The target is a plasmid stabilization protein from Azospirillaceae.

Target sequence: MNYSVAPLVLDDLDEIYAYVEDIEDENGADVVIDDLYNAFAKISSSPGMGHRRQDLTDHDVFFWTALKRYAVVYRKTSPIAIVRVIPWRRMEPVLLTAAGGFRI

Starting nanobody, numbered sequentially along the chain: QVQLVESGGGLVQPGGSLRLSCAASGFNIRFFTMAWFRQAPGKEREGVSWLAPAGSSTTYVDSVKDRFTISRHNANNTVYLQMNMLKPEDTAIYYCAALASKLITPNPEAYDYWGQGTQVTVSS

Folding the sequences together gives this model.
């Protein structure tokens, strides 16, 4: 089962890569990106395993924690749409209201 | 915005070599499965070669194995296809494609982004 990736996720992945590369190295950053893609695939095959967070947003999105630290935000569309990937420590409701995050 | 631009095609004699380039903008190729497809006249578009996201392996269809090499240069965000020992059967329009996934698939409909194509003609 395939998934789609919203444009904002490309920026999210760049930020995660840069952060991990800075504190570890290129190999560590590559591993994190690989594990995030594994999480996207798992979500697309079992989309019911995520949960809503009505305290953060009233949009029709679900949250799954990857690597114990990243919120993978997705819509249960066909195909499943990955709309954001945000570290939980940086999570704020305003990050989920950006217009581009829920389109495409 | 996202764009893929192929170049390096042309006319070459059998046994010759060409190097195709796919310059990407609007996204980082390190995070994508990058692929080359080709389409000969009267045939369906077929996958040729795949490069999985960073730190990952290369894959080739049997008909080009040991003759074609896919690679990338992250600093200029460009994917290459080195084509050696070219045959008339390699004549086609070659397309670059990108997929935000680790998936290696020959299905053209799975890919998120496509270039315009570059013509490769292998003829005496």
């Amino acid at each position: 089962m395939n998934y789609s990736v919203a444009p904002l996720v490309l920026d999210d992945l760049d930020e995660i890569y840069a952060y991990v590369e800075d504190i570890e190295d290129e190999n560590g950053a590559d591993v994190v990106i690989d594990d995030l893609y594994n999480a996207f695939a798992k979500i697309s095959s079992s989309p019911g395993m995520g949960h809503r967070r009505q305290d953060l947003t009233d949009h029709d999105v679900f949250f799954w924690t990857a690597l114990k630290r990243y919120a993978v935000v997705y819509r249960k569309t066909s195909p499943i749409a990955i709309v954001r990937v945000i570290p939980w420590r940086r999570m704020e409701p305003v990050l989920l209201t950006a217009a581009g995050g829920f389109r495409i | 915005q996202v764009q893929l631009v192929e170049s390096g095609g042309g006319l070459v004699q059998p046994g010759g070599s060409l190097r195709l380039s796919c310059a990407a903008s609007g996204f980082n190729i390190r995070f994508f499965t990058m692929a080359w497809f080709r389409q000969a006249p009267g045939k369906e578009r077929e996958g040729v070669s795949w490069l999985a996201p960073a730190g990952s392996s290369t894959t080739y269809v049997d008909s080009v194995k040991d003759r074609f090499t896919i690679s990338r240069h992250n600093a200029n965000n460009t994917v290459y296809l080195q084509m050696n020992m070219l045959k008339p059967e390699d004549t086609a329009i070659y397309y670059c494609a990108a997929l935000a996934s680790k998936l290696i698939t020959p299905n053209p409909e799975a890919y998120d982004y496509w270039g315009q194509g570059t013509q490769v003609t292998v003829s005496s």

All structures and binding effects here are computed rather than measured, and the predictions may be mistaken.

The first variant, F27K in CDR1, ranks far better than the starting design and becomes the reference. The binder's Phe27 has no stable contact with the target, whereas Lys27 lies against the target's Leu10 and forms a salt bridge with Asp11. Lysine probably suits this helix because its hydrocarbon stem can cover a leucine while its charged tip meets an aspartate. The gain comes despite the binder's Arg30 losing its salt bridge to the target's Asp30.

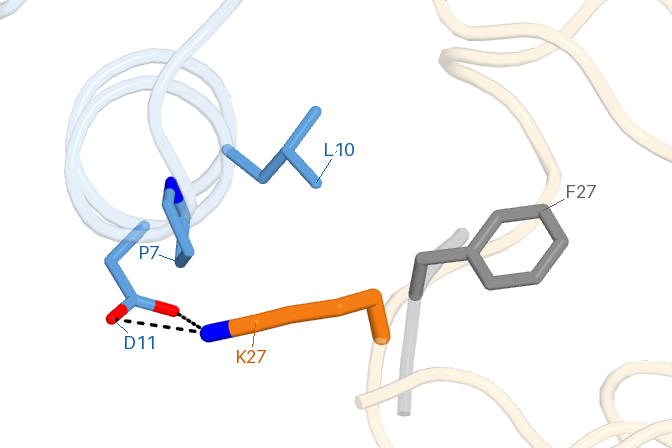
F27K beside the target's Pro7, Leu10 and Asp11, with the old side chain gray, the new one orange and target residues blue. Each close-up shows one of several predicted models, with close polar atoms joined by dashes; the description keeps to bonds found in a majority of the models.

With F31N, also in CDR1, predicted affinity decreases sharply. The binder's Phe31 rests against the target's Leu13, Asp14, Tyr17 and Ile33, with a backbone hydrogen bond to Tyr37. The asparagine variant cannot be placed reliably on the target. A small polar amide is probably a poor cover for this largely hydrophobic patch between helices.

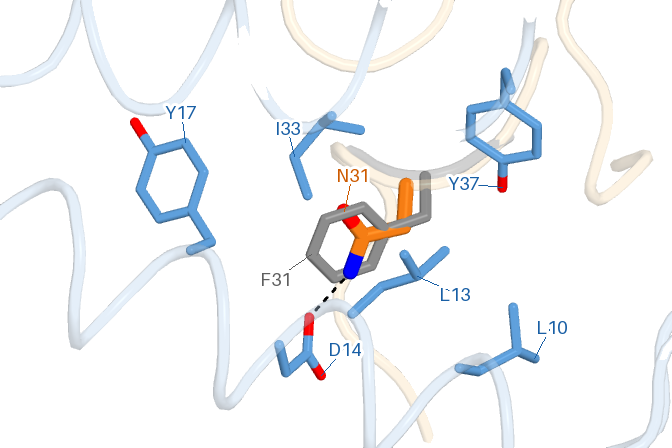
F31N with the target's Leu10, Leu13, Asp14, Tyr17, Ile33 and Tyr37.

K102A, in CDR3, ranks worse. The binder's Lys102 forms a salt bridge with the target's Asp34, lies against Tyr37 and hydrogen-bonds to Asn38. Alanine keeps the Tyr37 contact and adds a backbone hydrogen bond to Tyr3, but gives up the side chain's polar interactions. Elsewhere, the binder's Gly55 gains a backbone hydrogen bond to Asp34, while its Asn28 loses a hydrogen bond to Asp14. The new bonds apparently do not cover the losses.

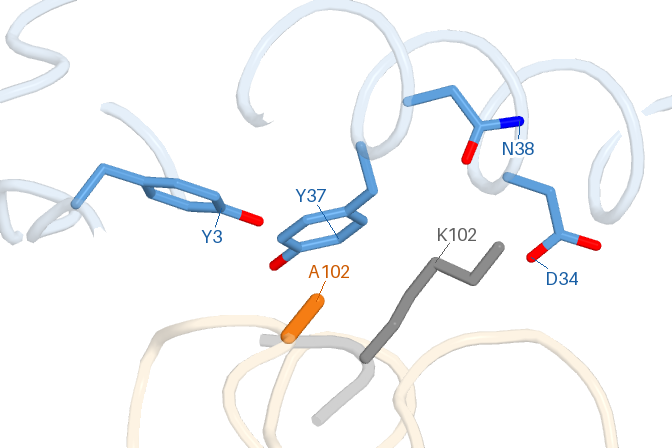
K102A with the target's Tyr3, Asp34, Tyr37 and Asn38.

The predicted effect of K102N is strongly positive, and this variant becomes the reference. The pose shifts, and position 102 leaves the target's Asp34, Tyr37 and Asn38 for its N-terminal strand. Asn102 hydrogen-bonds to the backbone of Met1 and Tyr3, nestles against Asn2 and Tyr3, and pairs backbone to backbone with Tyr3. A short amide can both donate and accept hydrogen bonds, which plausibly suits an exposed strand edge. In CDR1, Lys27 gains a salt bridge to the target's Asp14, Arg30 moves from the target's Tyr17 onto Asp30 and Ile33, and Phe31 also leaves Tyr17.

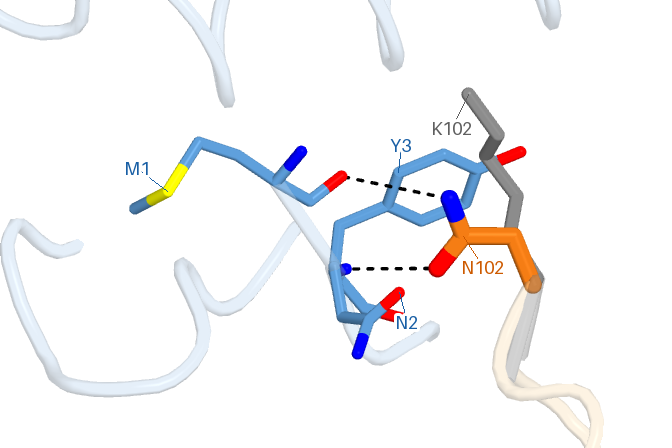
K102N with the target's Met1, Asn2 and Tyr3, the old binder superimposed on the new pose.

F31I leaves predicted affinity essentially unchanged, so Phe31 stays. Like phenylalanine, isoleucine touches the target's Leu10 and Leu13 and keeps the backbone hydrogen bond to Tyr37, but it trades Asp14 and Ile33 for Tyr17. As the pose adjusts, the binder's Lys27 loses its bridge to Asp14, and its Asn28 picks up Asp14 and Tyr17. An aromatic ring therefore seems dispensable at this position.

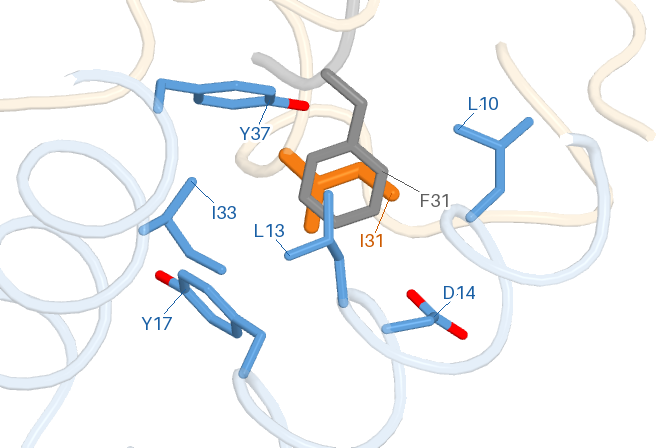
F31I with the target's Leu10, Leu13, Asp14, Tyr17, Ile33 and Tyr37.

N102R ranks far worse. Arginine gives up the asparagine's hydrogen bonds to the target's Met1 and Tyr3 and takes the old lysine partners, Asp34, Tyr37 and Asn38. The pose shifts, and the bridge from the binder's Lys27 to Asp14 is lost. Both long basic residues thus reach for the helix, and a salt bridge there appears to be worth less than the asparagine's hold on the strand.

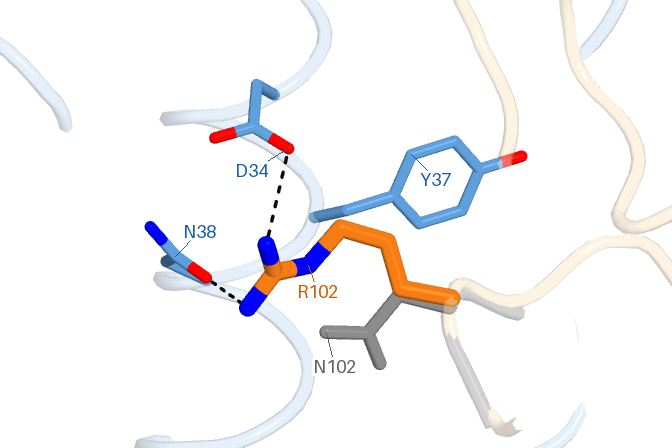
N102R with the target's Asp34, Tyr37 and Asn38, the old binder superimposed on the new pose.

Next door in CDR3, S101W has a strongly negative predicted effect. The binder's Ser101 hydrogen-bonds to the backbone of the target's Tyr3, and with tryptophan no dependable binding pose emerges. The large indole replaces a small hydroxyl-bearing side chain and probably cannot fit where the loop runs so close to the strand.

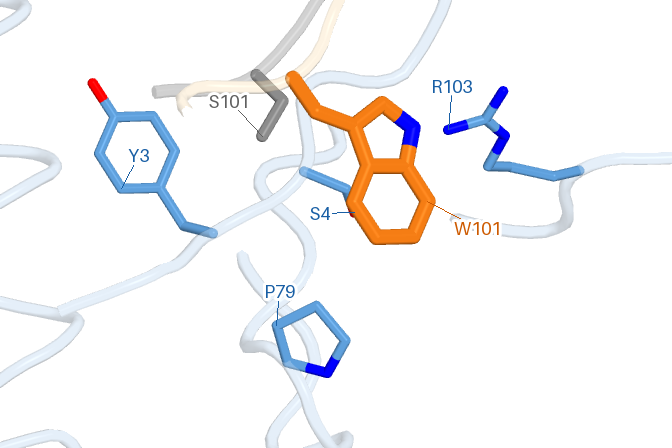
S101W with the target's Tyr3, Ser4, Pro79 and Arg103.

Predicted affinity decreases steeply with A100V. The binder's Ala100, also in CDR3, makes a backbone-to-backbone hydrogen bond with the target's Val5. Valine gains hydrophobic contact with Val5 and Leu10 but loses that bond, and in the altered pose the binder's Lys27 parts from Asp14. The branched side chain may hold the loop too far from the strand for the backbones to pair.

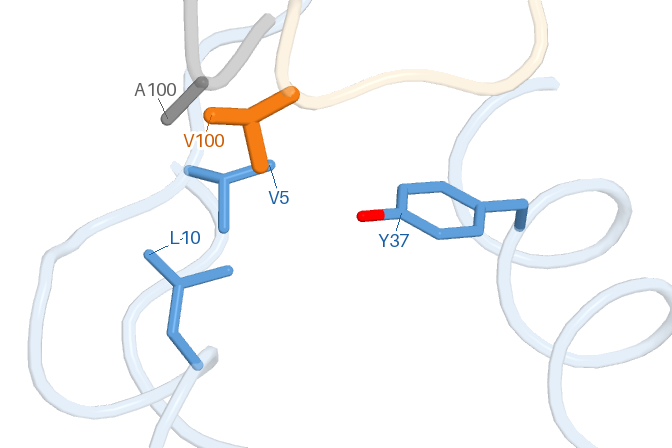
A100V with the target's Val5, Leu10 and Tyr37.

K27F, which restores the starting residue, ranks far worse. The binder's Lys27 covers the target's Leu10 and bridges to Asp11 and Asp14, while phenylalanine again finds no lasting partner. The pose also moves, costing the binder's Arg30 its salt bridge with Asp34. Lysine is therefore favored with either Lys102 or Asn102 in CDR3, most likely because it complements this acidic stretch of helix.

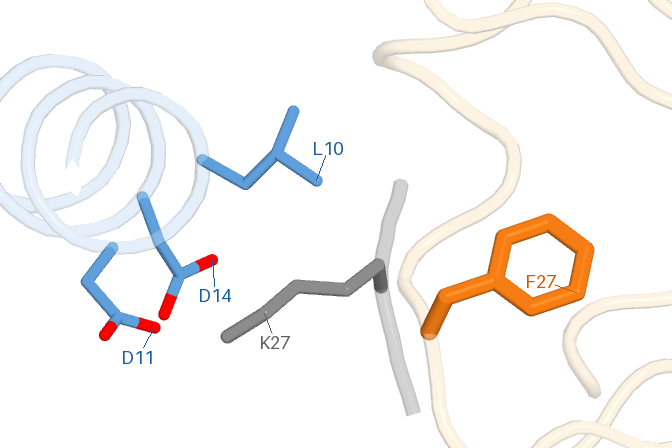
K27F with the target's Leu10, Asp11 and Asp14.

For F31L, the predicted effect is negative. Leucine retains the phenylalanine's contacts with the target's Leu13, Asp14 and Ile33 and the backbone hydrogen bond to Tyr37, but no longer reaches Leu10. In the shifted pose, the binder's Arg30 bridges to Asp14 in place of Lys27. Isoleucine keeps Leu10 and holds its rank, so side-chain shape may matter here as well as hydrophobicity.

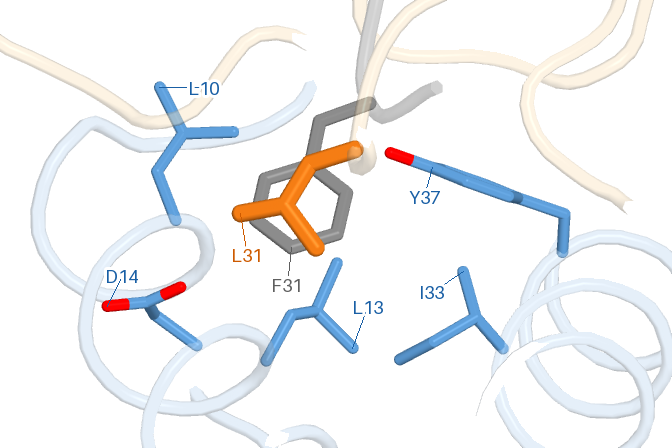
F31L with the target's Leu10, Leu13, Asp14, Ile33 and Tyr37.

The double variant F31Y+A54M ranks worse. Tyr31 keeps the phenylalanine's contacts with the target's Leu10, Leu13 and Ile33, lies against Tyr37 and adds a hydrogen bond to Asp14. In CDR2, Met54 extends the alanine's contacts with Asp34 and Tyr37 to include Ile33. Meanwhile the binder's Arg30 loses the target's Asp30 and Ile33 and its salt bridge to Asp34. Methionine may crowd the arginine out, but this variant cannot separate the two substitutions.

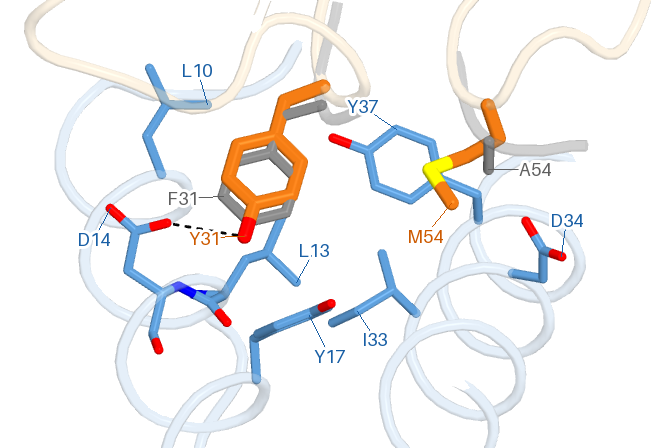
F31Y+A54M with the target's Leu10, Leu13, Asp14, Tyr17, Ile33, Asp34 and Tyr37.

F31N, now made alongside Asn102, greatly decreases predicted affinity. The binder's Phe31 covers the target's Leu10, Leu13, Asp14 and Ile33 in the reference, and replacing it once more leaves the pose uncertain. The CDR3 bonds to the strand do not seem able to compensate for a small polar residue on this patch.

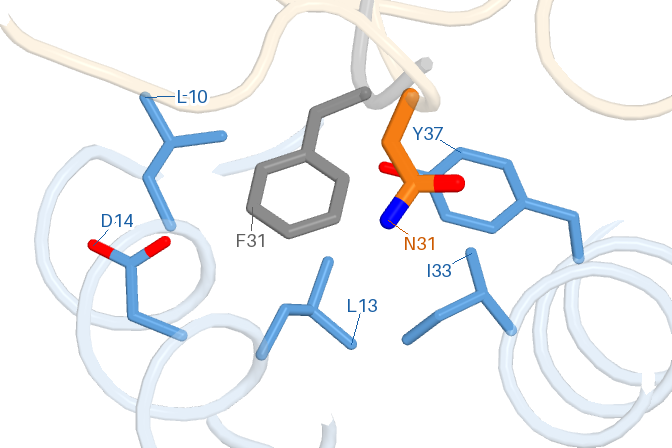
F31N with the target's Leu10, Leu13, Asp14, Ile33 and Tyr37, the variant superimposed on the earlier design's pose.

L103G, in CDR3, ranks far worse. The binder's Leu103 only grazes the target's Asn2, and glycine has no persistent contact, so direct interactions do not explain a loss this large. The pose changes, with the binder's Phe31 leaving Leu10 and its Lys27 leaving Asp14. One possibility is that leucine supports the loop's shape, which flexible glycine would loosen.

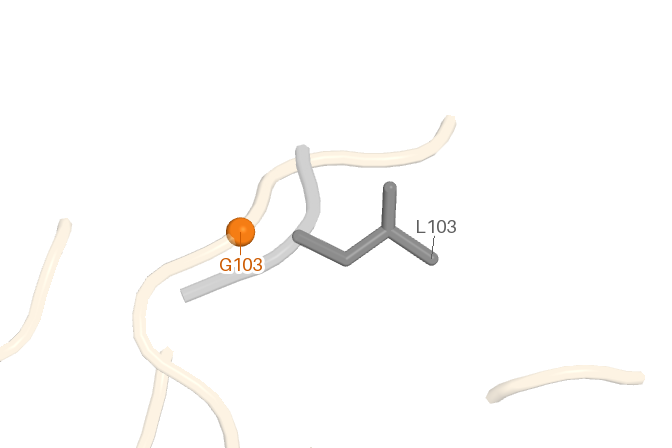
L103G, with the old binder superimposed on the new pose and no target residue near enough to draw.

R30Q+F31S in CDR1 has a strongly negative predicted effect. In the reference, the binder's Arg30 lies against the target's Asp30 and Ile33 and bridges to Asp34, while Phe31 covers the neighboring hydrophobic patch. With the charge and the ring both gone, no reliable pose is found. Serine may share the weakness of asparagine at position 31, but the cost of each substitution is unknown.

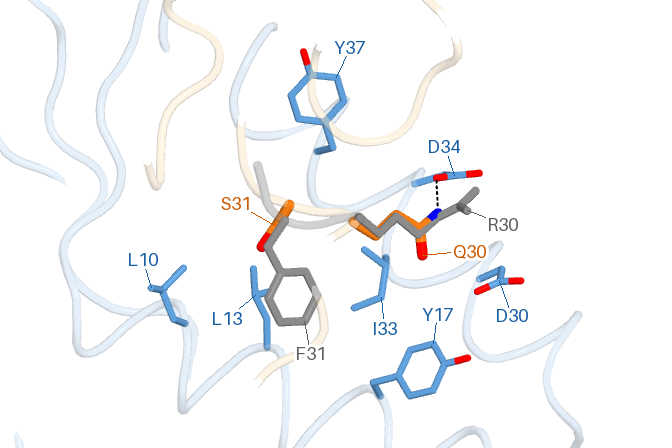
R30Q+F31S with the target's Leu10, Leu13, Tyr17, Asp30, Ile33, Asp34 and Tyr37.

N28L, in CDR1, ranks about level with the reference and is not carried forward. The binder's Asn28 only brushes the target's Asp14 and Tyr17, whereas leucine settles against Tyr17. Elsewhere, the framework residue Asn74 loses its hydrogen bond to the target's Asp30. The gain and the loss may roughly cancel.

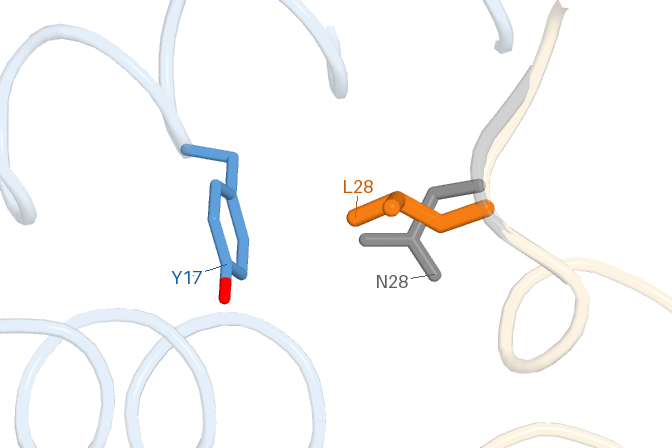
N28L beside the target's Tyr17.

With N28S, predicted affinity decreases. Serine gives up even the asparagine's light touch on the target's Asp14 and Tyr17, and the bond between the binder's Asn74 and the target's Asp30 again disappears. Unlike leucine, serine offers no new contact in exchange, which may account for the difference.

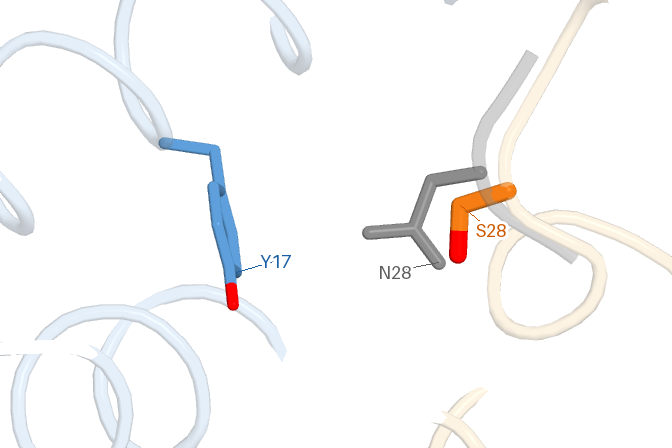
N28S beside the target's Tyr17.

The predicted effect of A54G in CDR2 is neutral, and Ala54 is kept. The alanine sits against the target's Asp34 and Tyr37, which glycine scarcely reaches. Its methyl group therefore seems to contribute little, even though it lies in the interface.

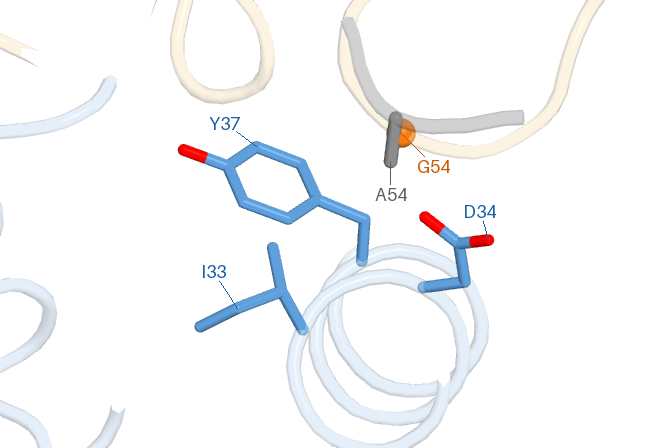
A54G with the target's Ile33, Asp34 and Tyr37.

G26Q+F31Y, both in CDR1, ranks better and becomes the reference. Gly26 has no regular target contact, and Gln26 only skims the target's Asp14. Tyr31 preserves the phenylalanine's contacts with Leu10, Leu13 and Ile33 and the backbone hydrogen bond to Tyr37, and adds hydrogen bonds to Asp14 and to the backbone of Leu13 and Asp14. The binder's Arg30 loses Ile33 but keeps its bridge to Asp34, unlike in F31Y+A54M. A ring tipped with a hydroxyl plausibly suits a hydrophobic patch with a polar rim, although neither substitution is tested alone and the credit belongs to the pair.

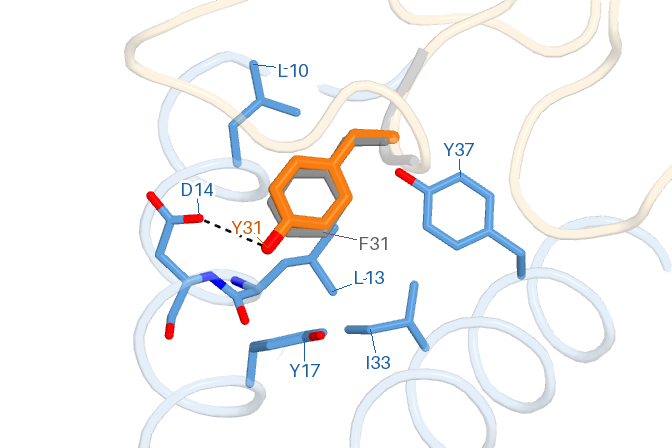
F31Y with the target's Leu10, Leu13, Asp14, Tyr17, Ile33 and Tyr37.

This variant, G26Q+F27K+F31Y+K102N relative to the start, is the best overall. It ranks far better than the starting design, and its interface is predicted with confidence.

Final sequence: QVQLVESGGGLVQPGGSLRLSCAASQKNIRYFTMAWFRQAPGKEREGVSWLAPAGSSTTYVDSVKDRFTISRHNANNTVYLQMNMLKPEDTAIYYCAALASNLITPNPEAYDYWGQGTQVTVSS

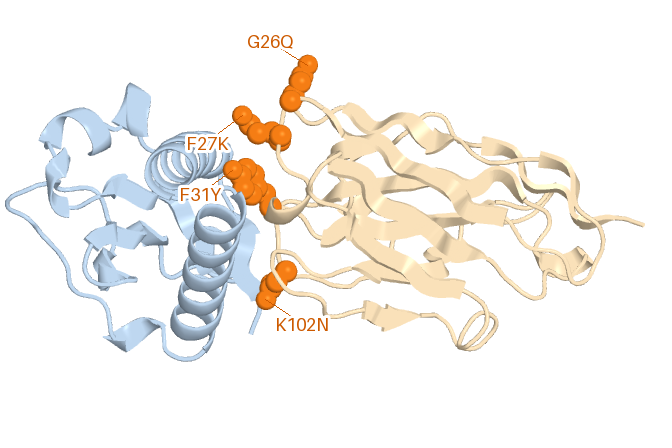
The final complex, with the target pale blue, the binder pale orange and side chains that differ from the start as orange spheres.

The predictions favor a binder that holds the target's helices with CDR1 and its N-terminal strand with CDR3. On the helices, they favor lysine at binder position 27, facing the target's Leu10, Asp11 and Asp14, and a sizeable hydrophobic side chain at 31, over Leu10, Leu13 and Ile33. Phenylalanine and isoleucine rank alike at 31, leucine ranks lower, and tyrosine paired with Gln26 ranks best. In that design the binder's Arg30 bridges to the target's Asp34, supported by its Phe32 on Leu10, Pro53 and Ala54 on Tyr37, and Asn74 on the target's Asp30.

Along the strand, the predictions favor small residues and hydrogen bonds to the target's backbone: the binder's Ala100 with Val5, Ser101 with Tyr3, and Asn102 with Met1 and Tyr3. They disfavor added bulk at binder positions 100 and 101, alanine or a long basic side chain at 102, glycine at 103, phenylalanine at 27, serine at 28 and a small polar residue at 31.